Engineer: What is the target?

Analyst: Small ribosomal subunit protein bS6 from a Halanaerobiaceae bacterium, possibly just one domain. The site spans a face of strands, a helix and nearby loops.

Engineer: The target sequence is MTRLYETAFVLRPDLEEEARDALLERIKGIITDNQGEIVEVDVWGNKKLAYEINKYDTGFYVIMTFKGGTALVKELERNFRILDGVLRSLVINKEG

The starting antibody Fv is VH: EVQLVESGGGLVQPGGSLRLSCAASGFTVSDDWIHWVRQAPGKGLEWIGEIKAGADAINVHEKFKDRFTISVDKAKNSAYLQMNSLRAEDTAVYYCTRMDVWGSPDGDSDVWGQGTLVTVSS VL: DIQLTQSPSSLSASVGDRVTITCRASESLNGFPYILLQWYQQKPGKAPKLLIYAASYLQSGVPSRFSGSGSGTDFTLTISSLQPEDFATYYCQQAEGGPTFGQGTKLEIK

Structure prediction before any mutation:
């Protein structure tokens, strides 16, 4: 069952631009490699965090809208947990 | 099956110390945010702190920073809460949990232990 | 810290009733990019269970009679038709600042 999701994730602000871009492409690849369709990518850039995370007071915010199944969401959330460059993430089921 | 099991609670005198353990099974504890939350008898939930050992990230609420320390032992796949200079007000059930404070659509991602009771009494 | 104040502290209701519980934050939860406010259910002797995340989104497996709403400082959990298994204590939780919980609302059978 394919559903519409939105994810917000926060990358470390101290990544070199090339490493950050590669990480973003890796995250996009998780979606497309798991039968997902990216609908929109909205790069917000560096923003002040609500509270410090590991002494960072800013983070690099990306908002992504995608379609996919629950297996994709589980895999995406697993990768957000283990990727060192990701400070925080949230996935929203737009249809429920 | 993903599980968290707290242990190490018990009776301790004011001023004493106690180390709580949180044994994880079914996942690698250092890969996730592990939180400690307590609940005094008849009272609400209180967040103590969090650790993601794989990212070298530890946050402890200012109320507890001077007395409580959170750590992970990867070899034992366990998290720990070290509590020092205990007071009567620290009497509570202590939970460890794998949770996302931002929330998650996946019901399987949040895991709570059964809790371990700490009683601080003279 | 952002303080969360729930109202009422307790209430009694009957099966089938519509129940509303409120959570007021000491400062506006502006959401960046989402409003980081959750609702938890806790039954006696059990660990809390997440019901609602990001103010209004339903956790997988949670009955549709539960709903969340609100913005700014005022948030509401609604149970549209109360069932016997819904008698529990409910907590709101925010992560706009360091995580904090409301003091809880105990829902009892009338």
């Amino acid at each position: 069952m394919t559903r519409l999701y939105e994810t917000a994730f926060v990358l470390r602000p101290d990544l070199e631009e090339e490493a950050r871009d590669a990480l973003l492409e890796r995250i996009k690849g998780i979606i497309t490699d798991n039968q997902g369709e990216i609908v929109e990518v909205d790069v917000w850039g560096n923003k002040k965090l609500a509270y410090e995370i590991n002494k960072y007071d800013t983070g690099f915010y990306v908002i992504m809208t995608f379609k996919g199944g629950t297996a994709l969401v589980k895999e995406l959330e697993r990768n957000f947990r283990i990727l060192d460059g990701v400070l925080r993430s949230l996935v929203i089921n737009k249809e429920g | 099956e993903v599980q968290l099991v707290e242990s190490g609670g018990g009776l301790v005198q004011p001023g004493g110390s106690l180390r709580l353990s949180c044994a994880a099974s079914g996942f690698t504890v250092s890969d996730d945010w592990i939180h400690w939350v307590r609940q005094a008898p008849g009272k609400g939930l209180e967040w103590i702190g969090e650790i993601k050992a794989g990212a070298d990230a530890i946050n402890v609420h200012e109320k507890f920073k001077d007395r409580f320390t959170i750590s992970v032992d990867k070899a034992k796949n366990s998290a720990y809460l070290q509590m020092n200079s205990l007071r009567a007000e620290d009497t509570a059930v202590y939970y460890c949990t794998r949770m996302d404070v931002w929330g998650s659509p996946d019901g399987d991602s949040d895991v709570w232990g059964q809790g371990t009771l700490v009683t601080v009494s003279s | 810290d952002i303080q969360l104040t729930q109202s009422p502290s307790s209430l009694s209701a009957s099966v089938g009733d519509r129940v509303t519980i409120t959570c007021r934050a000491s400062e506006s939860l502006n959401g960046f990019p989402y409003i980081l406010l959750q609702w938890y259910q806790q039954k006696p002797g059990k660990a809390p269970k997440l019901l609602i995340y990001a103010a209004s989104y339903l956790q997988s497996g949670v009955p549709s009679r539960f709903s969340g709403s609100g913005s700014g400082t005022d948030f509401t959990l609604t149970i549209s038709s109360l069932q016997p298994e819904d008698f529990a204590t409910y907590y709101c939780q925010q992560a706009e600042g360091g995580p904090t919980f409301g003091q809880g609302t105990k829902l009892e059978i009338k």

I call its heavy chain HC and its light chain LC, numbering each chain sequentially.

Analyst: Every structure here, and every gain, loss or tie in binding, is a computational estimate rather than a measurement. Each mutant is compared with the template, the best design so far.

Engineer: What does HC Asp31Tyr do?

Analyst: It is predicted to leave binding about the same. Both side chains rest against target Ile82 in CDR-H1, and the ring finds no new partner. The template stays.

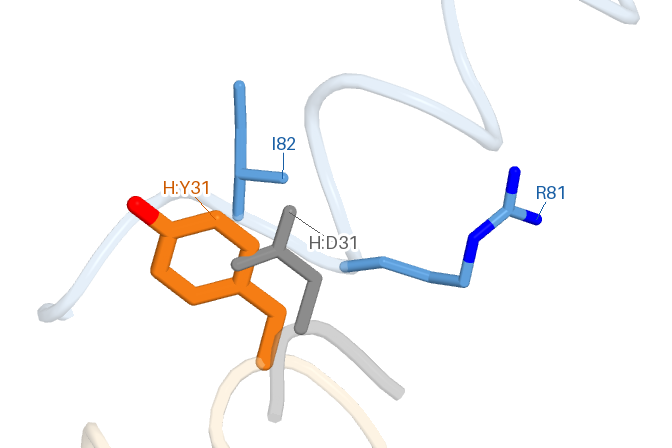
HC Asp31Tyr near target Arg81 and Ile82, with the old side chain gray, the new one orange and target residues blue. Throughout, dashed lines are the polar contacts of just the one model drawn; the text goes by what most predictions agree on, which may be fewer bonds.

Engineer: And HC Asp106Gln?

Analyst: Predicted binding hardly changes, so Asp stays. In CDR-H3 it forms a salt bridge with target Lys74 but lies near the like-charged Glu77. Neutral Gln touches both, and losing an attraction and a repulsion together may even out.

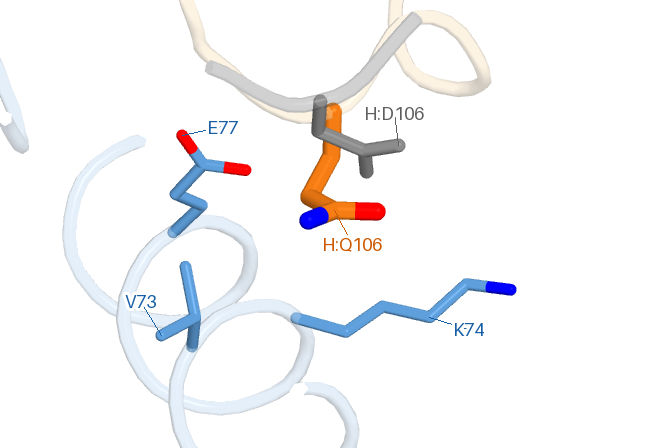
HC Asp106Gln with target Val73, Lys74 and Glu77.

Engineer: What about HC Asp100Ser?

Analyst: This is predicted to improve binding, and it becomes the template. Either residue only grazes target Ser89, so the contacts don't explain the gain. Shedding a charge that has no target partner may help CDR-H3.

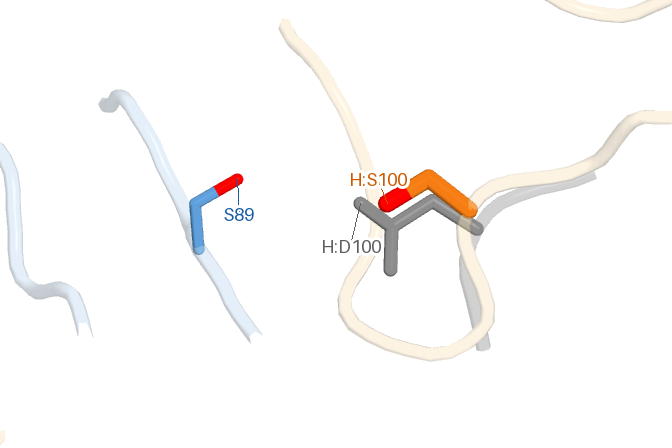
HC Asp100Ser beside target Ser89.

Engineer: How does HC Asn59Arg fare?

Analyst: It is predicted to impair binding and is dropped. Both residues lie against target Tyr51, but HC Lys52 loses its hydrogen bond to the target Leu83 backbone, while HC Arg98 and Trp102 lose packing on target Arg81 and Leu90, respectively. The longer, charged side chain in CDR-H2 may shift the fit.

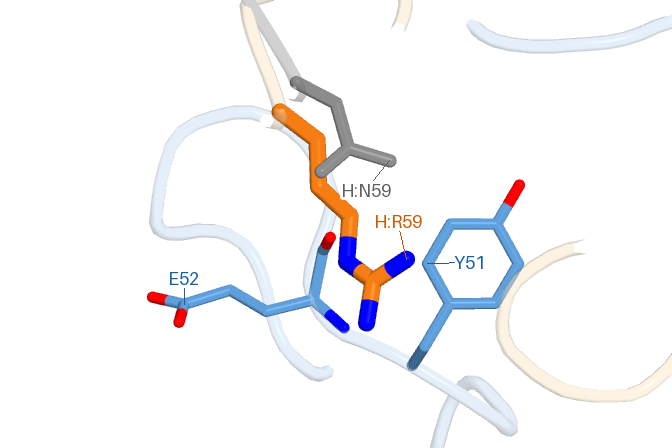
HC Asn59Arg with target Tyr51 and Glu52.

Engineer: And HC Ser109Asn?

Analyst: The mutation is predicted to improve binding and joins Ser100 in the template. Ser scarcely reaches target Arg81 from CDR-H3, whereas the longer Asn hydrogen-bonds to it, a likely source of the gain. LC Tyr34 also gains a hydrogen bond to the target Ala8 backbone, though HC Ser104 loses one to target Glu77.

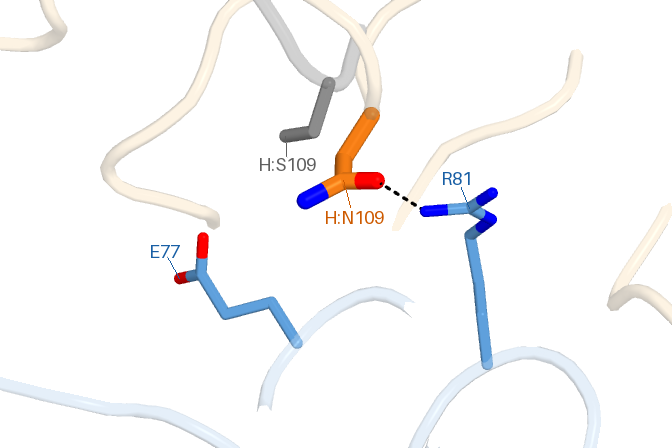
HC Ser109Asn with target Glu77 and Arg81.

Engineer: What happens with LC Phe32Tyr?

Analyst: The added hydroxyl is predicted to impair binding, so Phe remains. In CDR-L1, Phe nestles against target Trp44, Lys47 and Tyr61, while Tyr keeps only Trp44. Contacts also shift in HC, where Ala55 loses its backbone hydrogen bond to target Tyr56. This patch seems to suit a nonpolar ring.

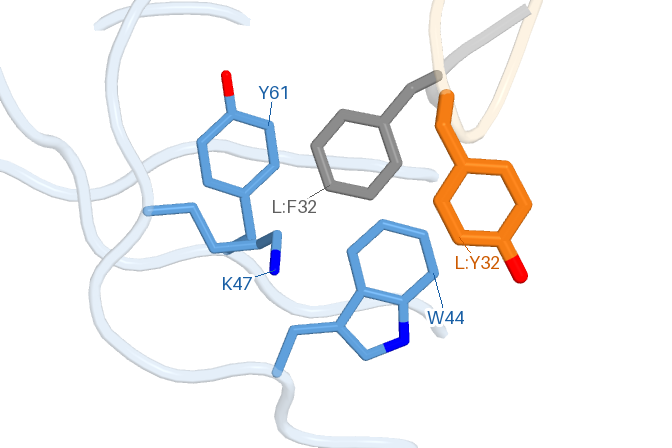
LC Phe32Tyr with target Trp44, Lys47 and Tyr61.

Engineer: What about HC Asp32Ala?

Analyst: It is predicted to impair binding and is set aside. Ala still touches target Arg81 from CDR-H1 but cannot form Asp's salt bridge, suggesting that the charge pairing matters here.

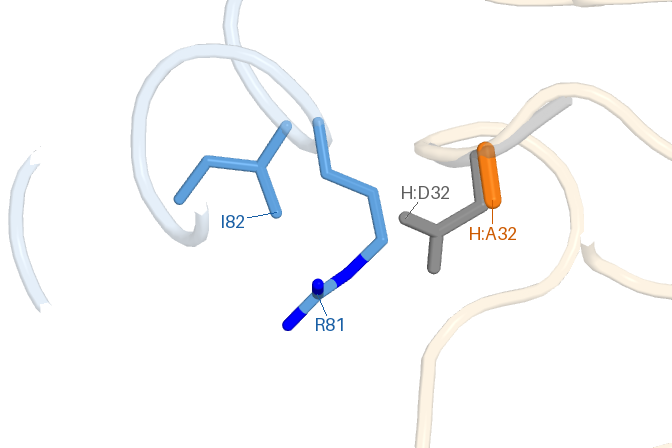
HC Asp32Ala with target Arg81 and Ile82.

Engineer: And HC Gly103Arg?

Analyst: This is predicted to impair binding severely, and Gly stays. In CDR-H3, Gly just brushes target Ser89 and Leu90. The mutant yields no reliable pose, so its contacts are unknown. There may be no room for Arg, or the loop may need glycine's flexibility.

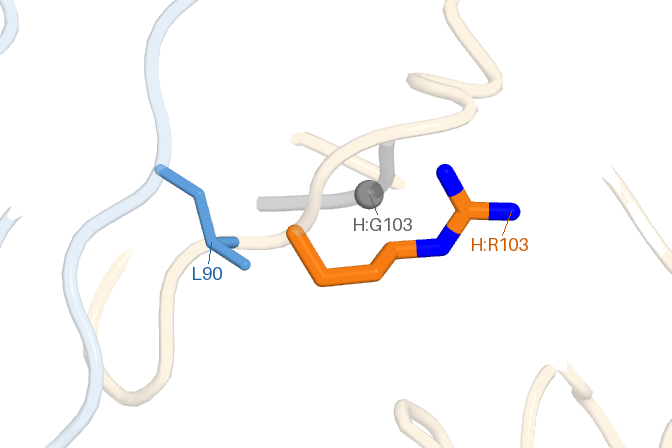
HC Gly103Arg near target Leu90.

Engineer: What does HC Asp56Asn do?

Analyst: It is predicted to impair binding sharply and is not kept. This CDR-H2 position retains its backbone hydrogen bond to target Asn54 but loses the salt bridge to Lys55. HC Asn59 also slips off target Ile53. Since Asn is nearly the same size as Asp, the missing charge is the likely cause.

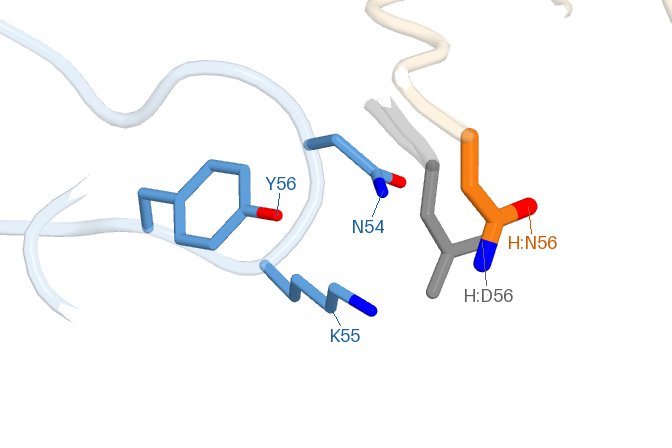
HC Asp56Asn with target Asn54, Lys55 and Tyr56.

Engineer: How about HC Gly54Tyr?

Analyst: The mutation is predicted to impair binding greatly, so the template holds. Gly in CDR-H2 makes only glancing contact with target Arg12 and Asp84. Tyr packs against target Ile82 and hydrogen-bonds to its backbone, but HC Trp33 loses both its packing and its hydrogen bond with target Leu87. Accommodating the ring apparently costs more than it brings.

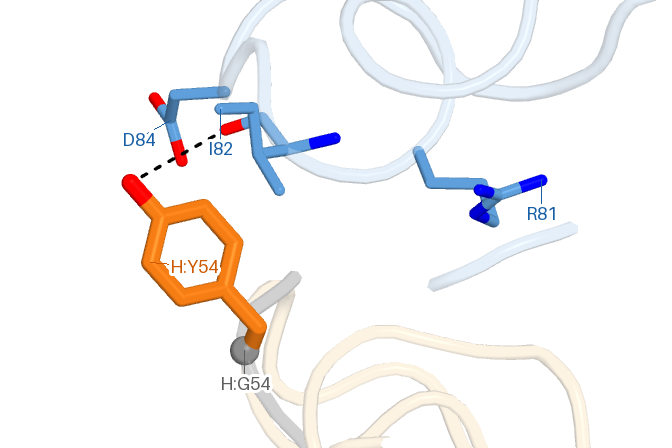
HC Gly54Tyr with target Arg81, Ile82 and Asp84, the old binder overlaid on the new pose.

Engineer: And HC Pro105Ala?

Analyst: Ala is predicted to improve binding, and it enters the template. Pro leans on target Glu77, whereas Ala hydrogen-bonds to it through the CDR-H3 backbone. Proline lacks an amide hydrogen, so replacing it plausibly frees a donor for the carboxylate. The HC Asp106 backbone also gains a bond to Glu77, and the HC Ile58 backbone one to target Asn54.

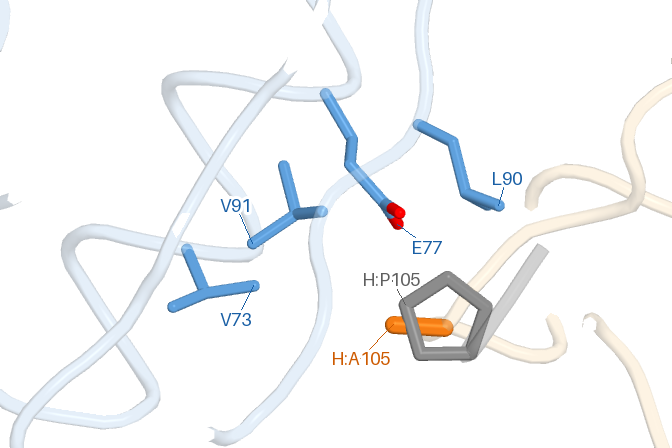
HC Pro105Ala with target Val73, Glu77, Leu90 and Val91.

Engineer: What about HC Ala55Phe?

Analyst: It is predicted to impair binding heavily, so Ala stays. Phe reaches from CDR-H2 to target Arg12, Asp84, Gly85 and Leu87 but gives up the backbone hydrogen bond to Tyr56. HC Trp33 and Lys52 also lose bonds to the backbone of target Leu87 and Val86, respectively. The ring may push the loop out of place.

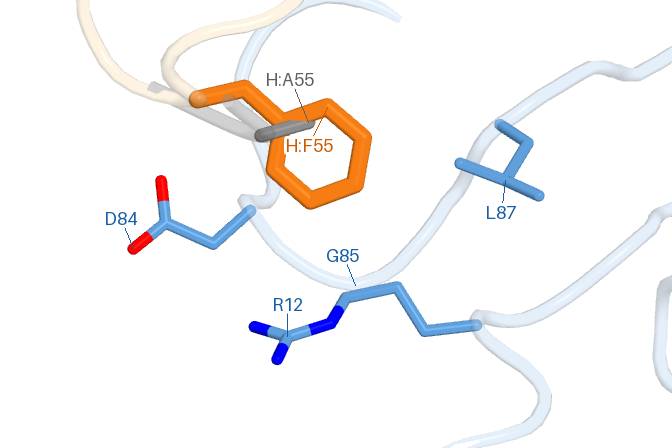
HC Ala55Phe with target Arg12, Asp84, Gly85 and Leu87.

Engineer: And HC Gly103Asp?

Analyst: This is predicted to impair binding severely and is discarded. As with Arg, no dependable pose emerges to replace glycine's light contact with target Ser89 and Leu90. Both charges fare badly, which hints at a need for small size or flexibility, although no neutral replacement tests that.

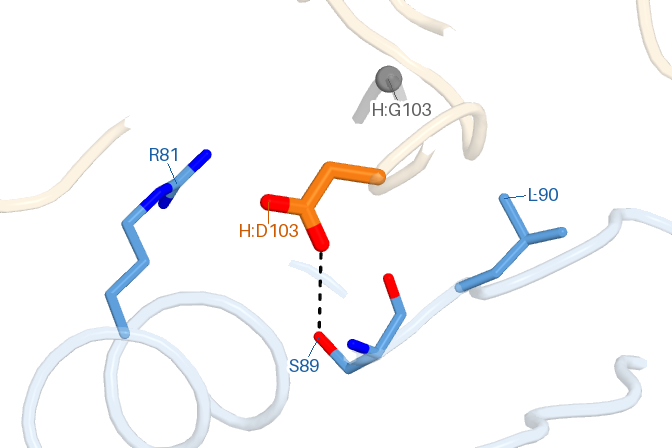
HC Gly103Asp with target Arg81, Ser89 and Leu90.

Engineer: How does HC Ala55Tyr fare?

Analyst: Tyr is predicted to impair binding greatly and is not adopted. It packs along target Asp84 through Leu87 and hydrogen-bonds to the backbone of Leu83, Gly85 and Val86. Yet the bond to target Tyr56 goes, as do HC Trp33's packing on target Leu87 and HC Lys52's bond to target Leu83. The new contacts seem to displace more useful ones.

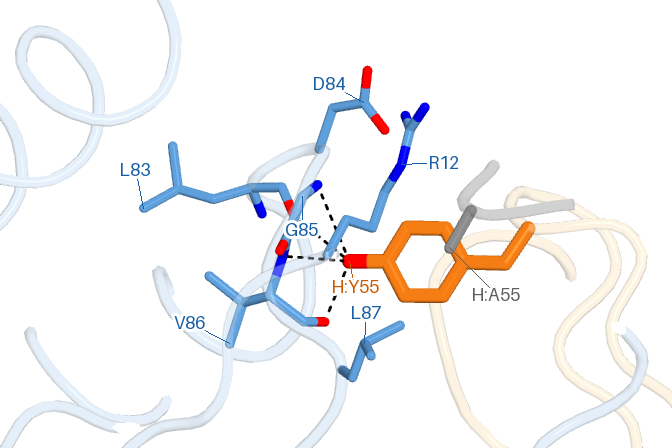
HC Ala55Tyr with target Arg12 and Leu83 through Leu87.

Engineer: What happens with HC Asp106Arg?

Analyst: Reversing the charge is predicted to impair binding sharply, so Asp remains. Arg touches target Val73, Lys74 and Glu77 and forms a salt bridge with Glu77, but loses the Lys74 bridge and the backbone bond to Glu77. HC Trp33 and Lys52 lose contacts too. Gln was tolerated in the starting design, so the trouble may be bulk or positive charge beside Lys74, more than the lost bridge.

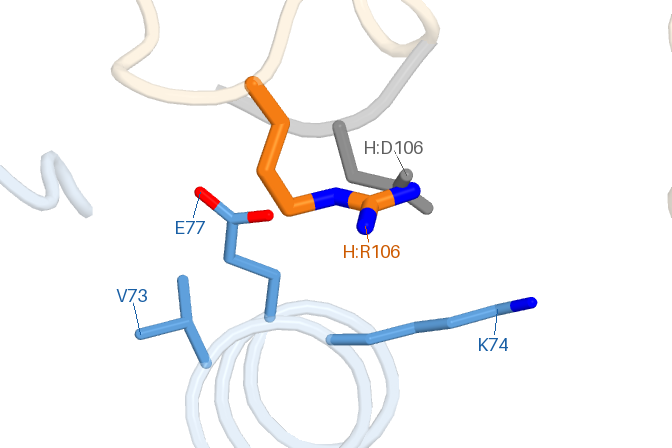
HC Asp106Arg with target Val73, Lys74 and Glu77.

Engineer: And HC Ala55Arg?

Analyst: It is predicted to impair binding greatly, leaving the template unchanged. Arg forms a salt bridge with target Asp84, but the backbone bond to Tyr56 disappears, and HC Trp33 loses its hold on target Leu87. Phe, Tyr and Arg all disturb these partners, so size is the likely common problem.

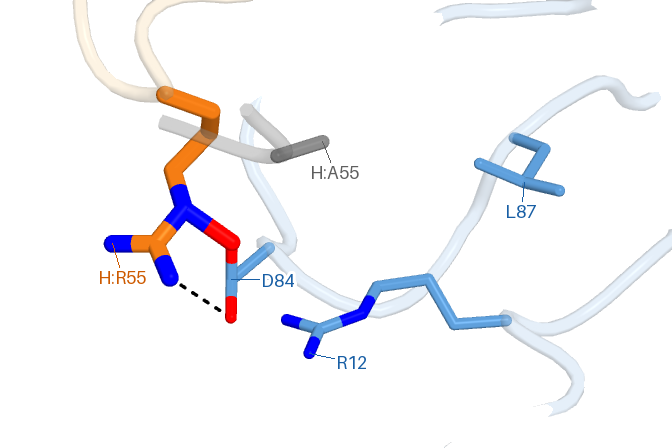
HC Ala55Arg with target Arg12, Asp84 and Leu87.

Engineer: Which design comes out best overall?

Analyst: HC Asp100Ser + Pro105Ala + Ser109Asn, with LC unchanged. It is predicted to improve binding greatly over the start, and its modelled interface is confident.

Its sequence is VH: EVQLVESGGGLVQPGGSLRLSCAASGFTVSDDWIHWVRQAPGKGLEWIGEIKAGADAINVHEKFKDRFTISVDKAKNSAYLQMNSLRAEDTAVYYCTRMSVWGSADGDNDVWGQGTLVTVSS VL: DIQLTQSPSSLSASVGDRVTITCRASESLNGFPYILLQWYQQKPGKAPKLLIYAASYLQSGVPSRFSGSGSGTDFTLTISSLQPEDFATYYCQQAEGGPTFGQGTKLEIK

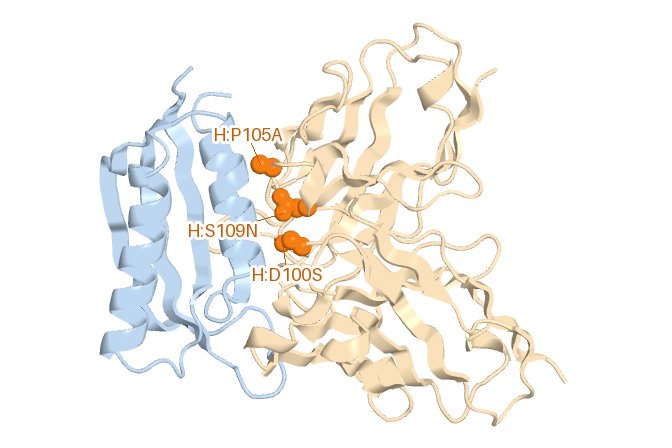
The whole final complex, with the target pale blue, the binder pale orange and side chains that differ from the start as orange spheres.

Engineer: So what does this target want from a binder?

Analyst: The predictions favor aromatic and nonpolar groups on the strands: LC Phe32 against target Trp44, Lys47 and Tyr61, with LC Pro33 and Tyr34 and HC Trp33 and Trp102 covering more of that face. Of these, only Phe32 was varied.

They favor acids at HC 32 and 56, facing target Arg81 and Lys55. Along the target's helix, they favor Asn at HC 109, bonding to Arg81 and Glu77, and Ala at HC 105, offering its backbone to Glu77. HC 100 does better with Ser than Asp, while HC 31 tolerates Tyr and HC 106 tolerates Gln.

They also favor keeping HC Gly54, Ala55 and Gly103 small, and avoiding Arg at HC 59 and 106 and Tyr at LC 32. A larger side chain can add contacts and still lower predicted binding when existing ones give way.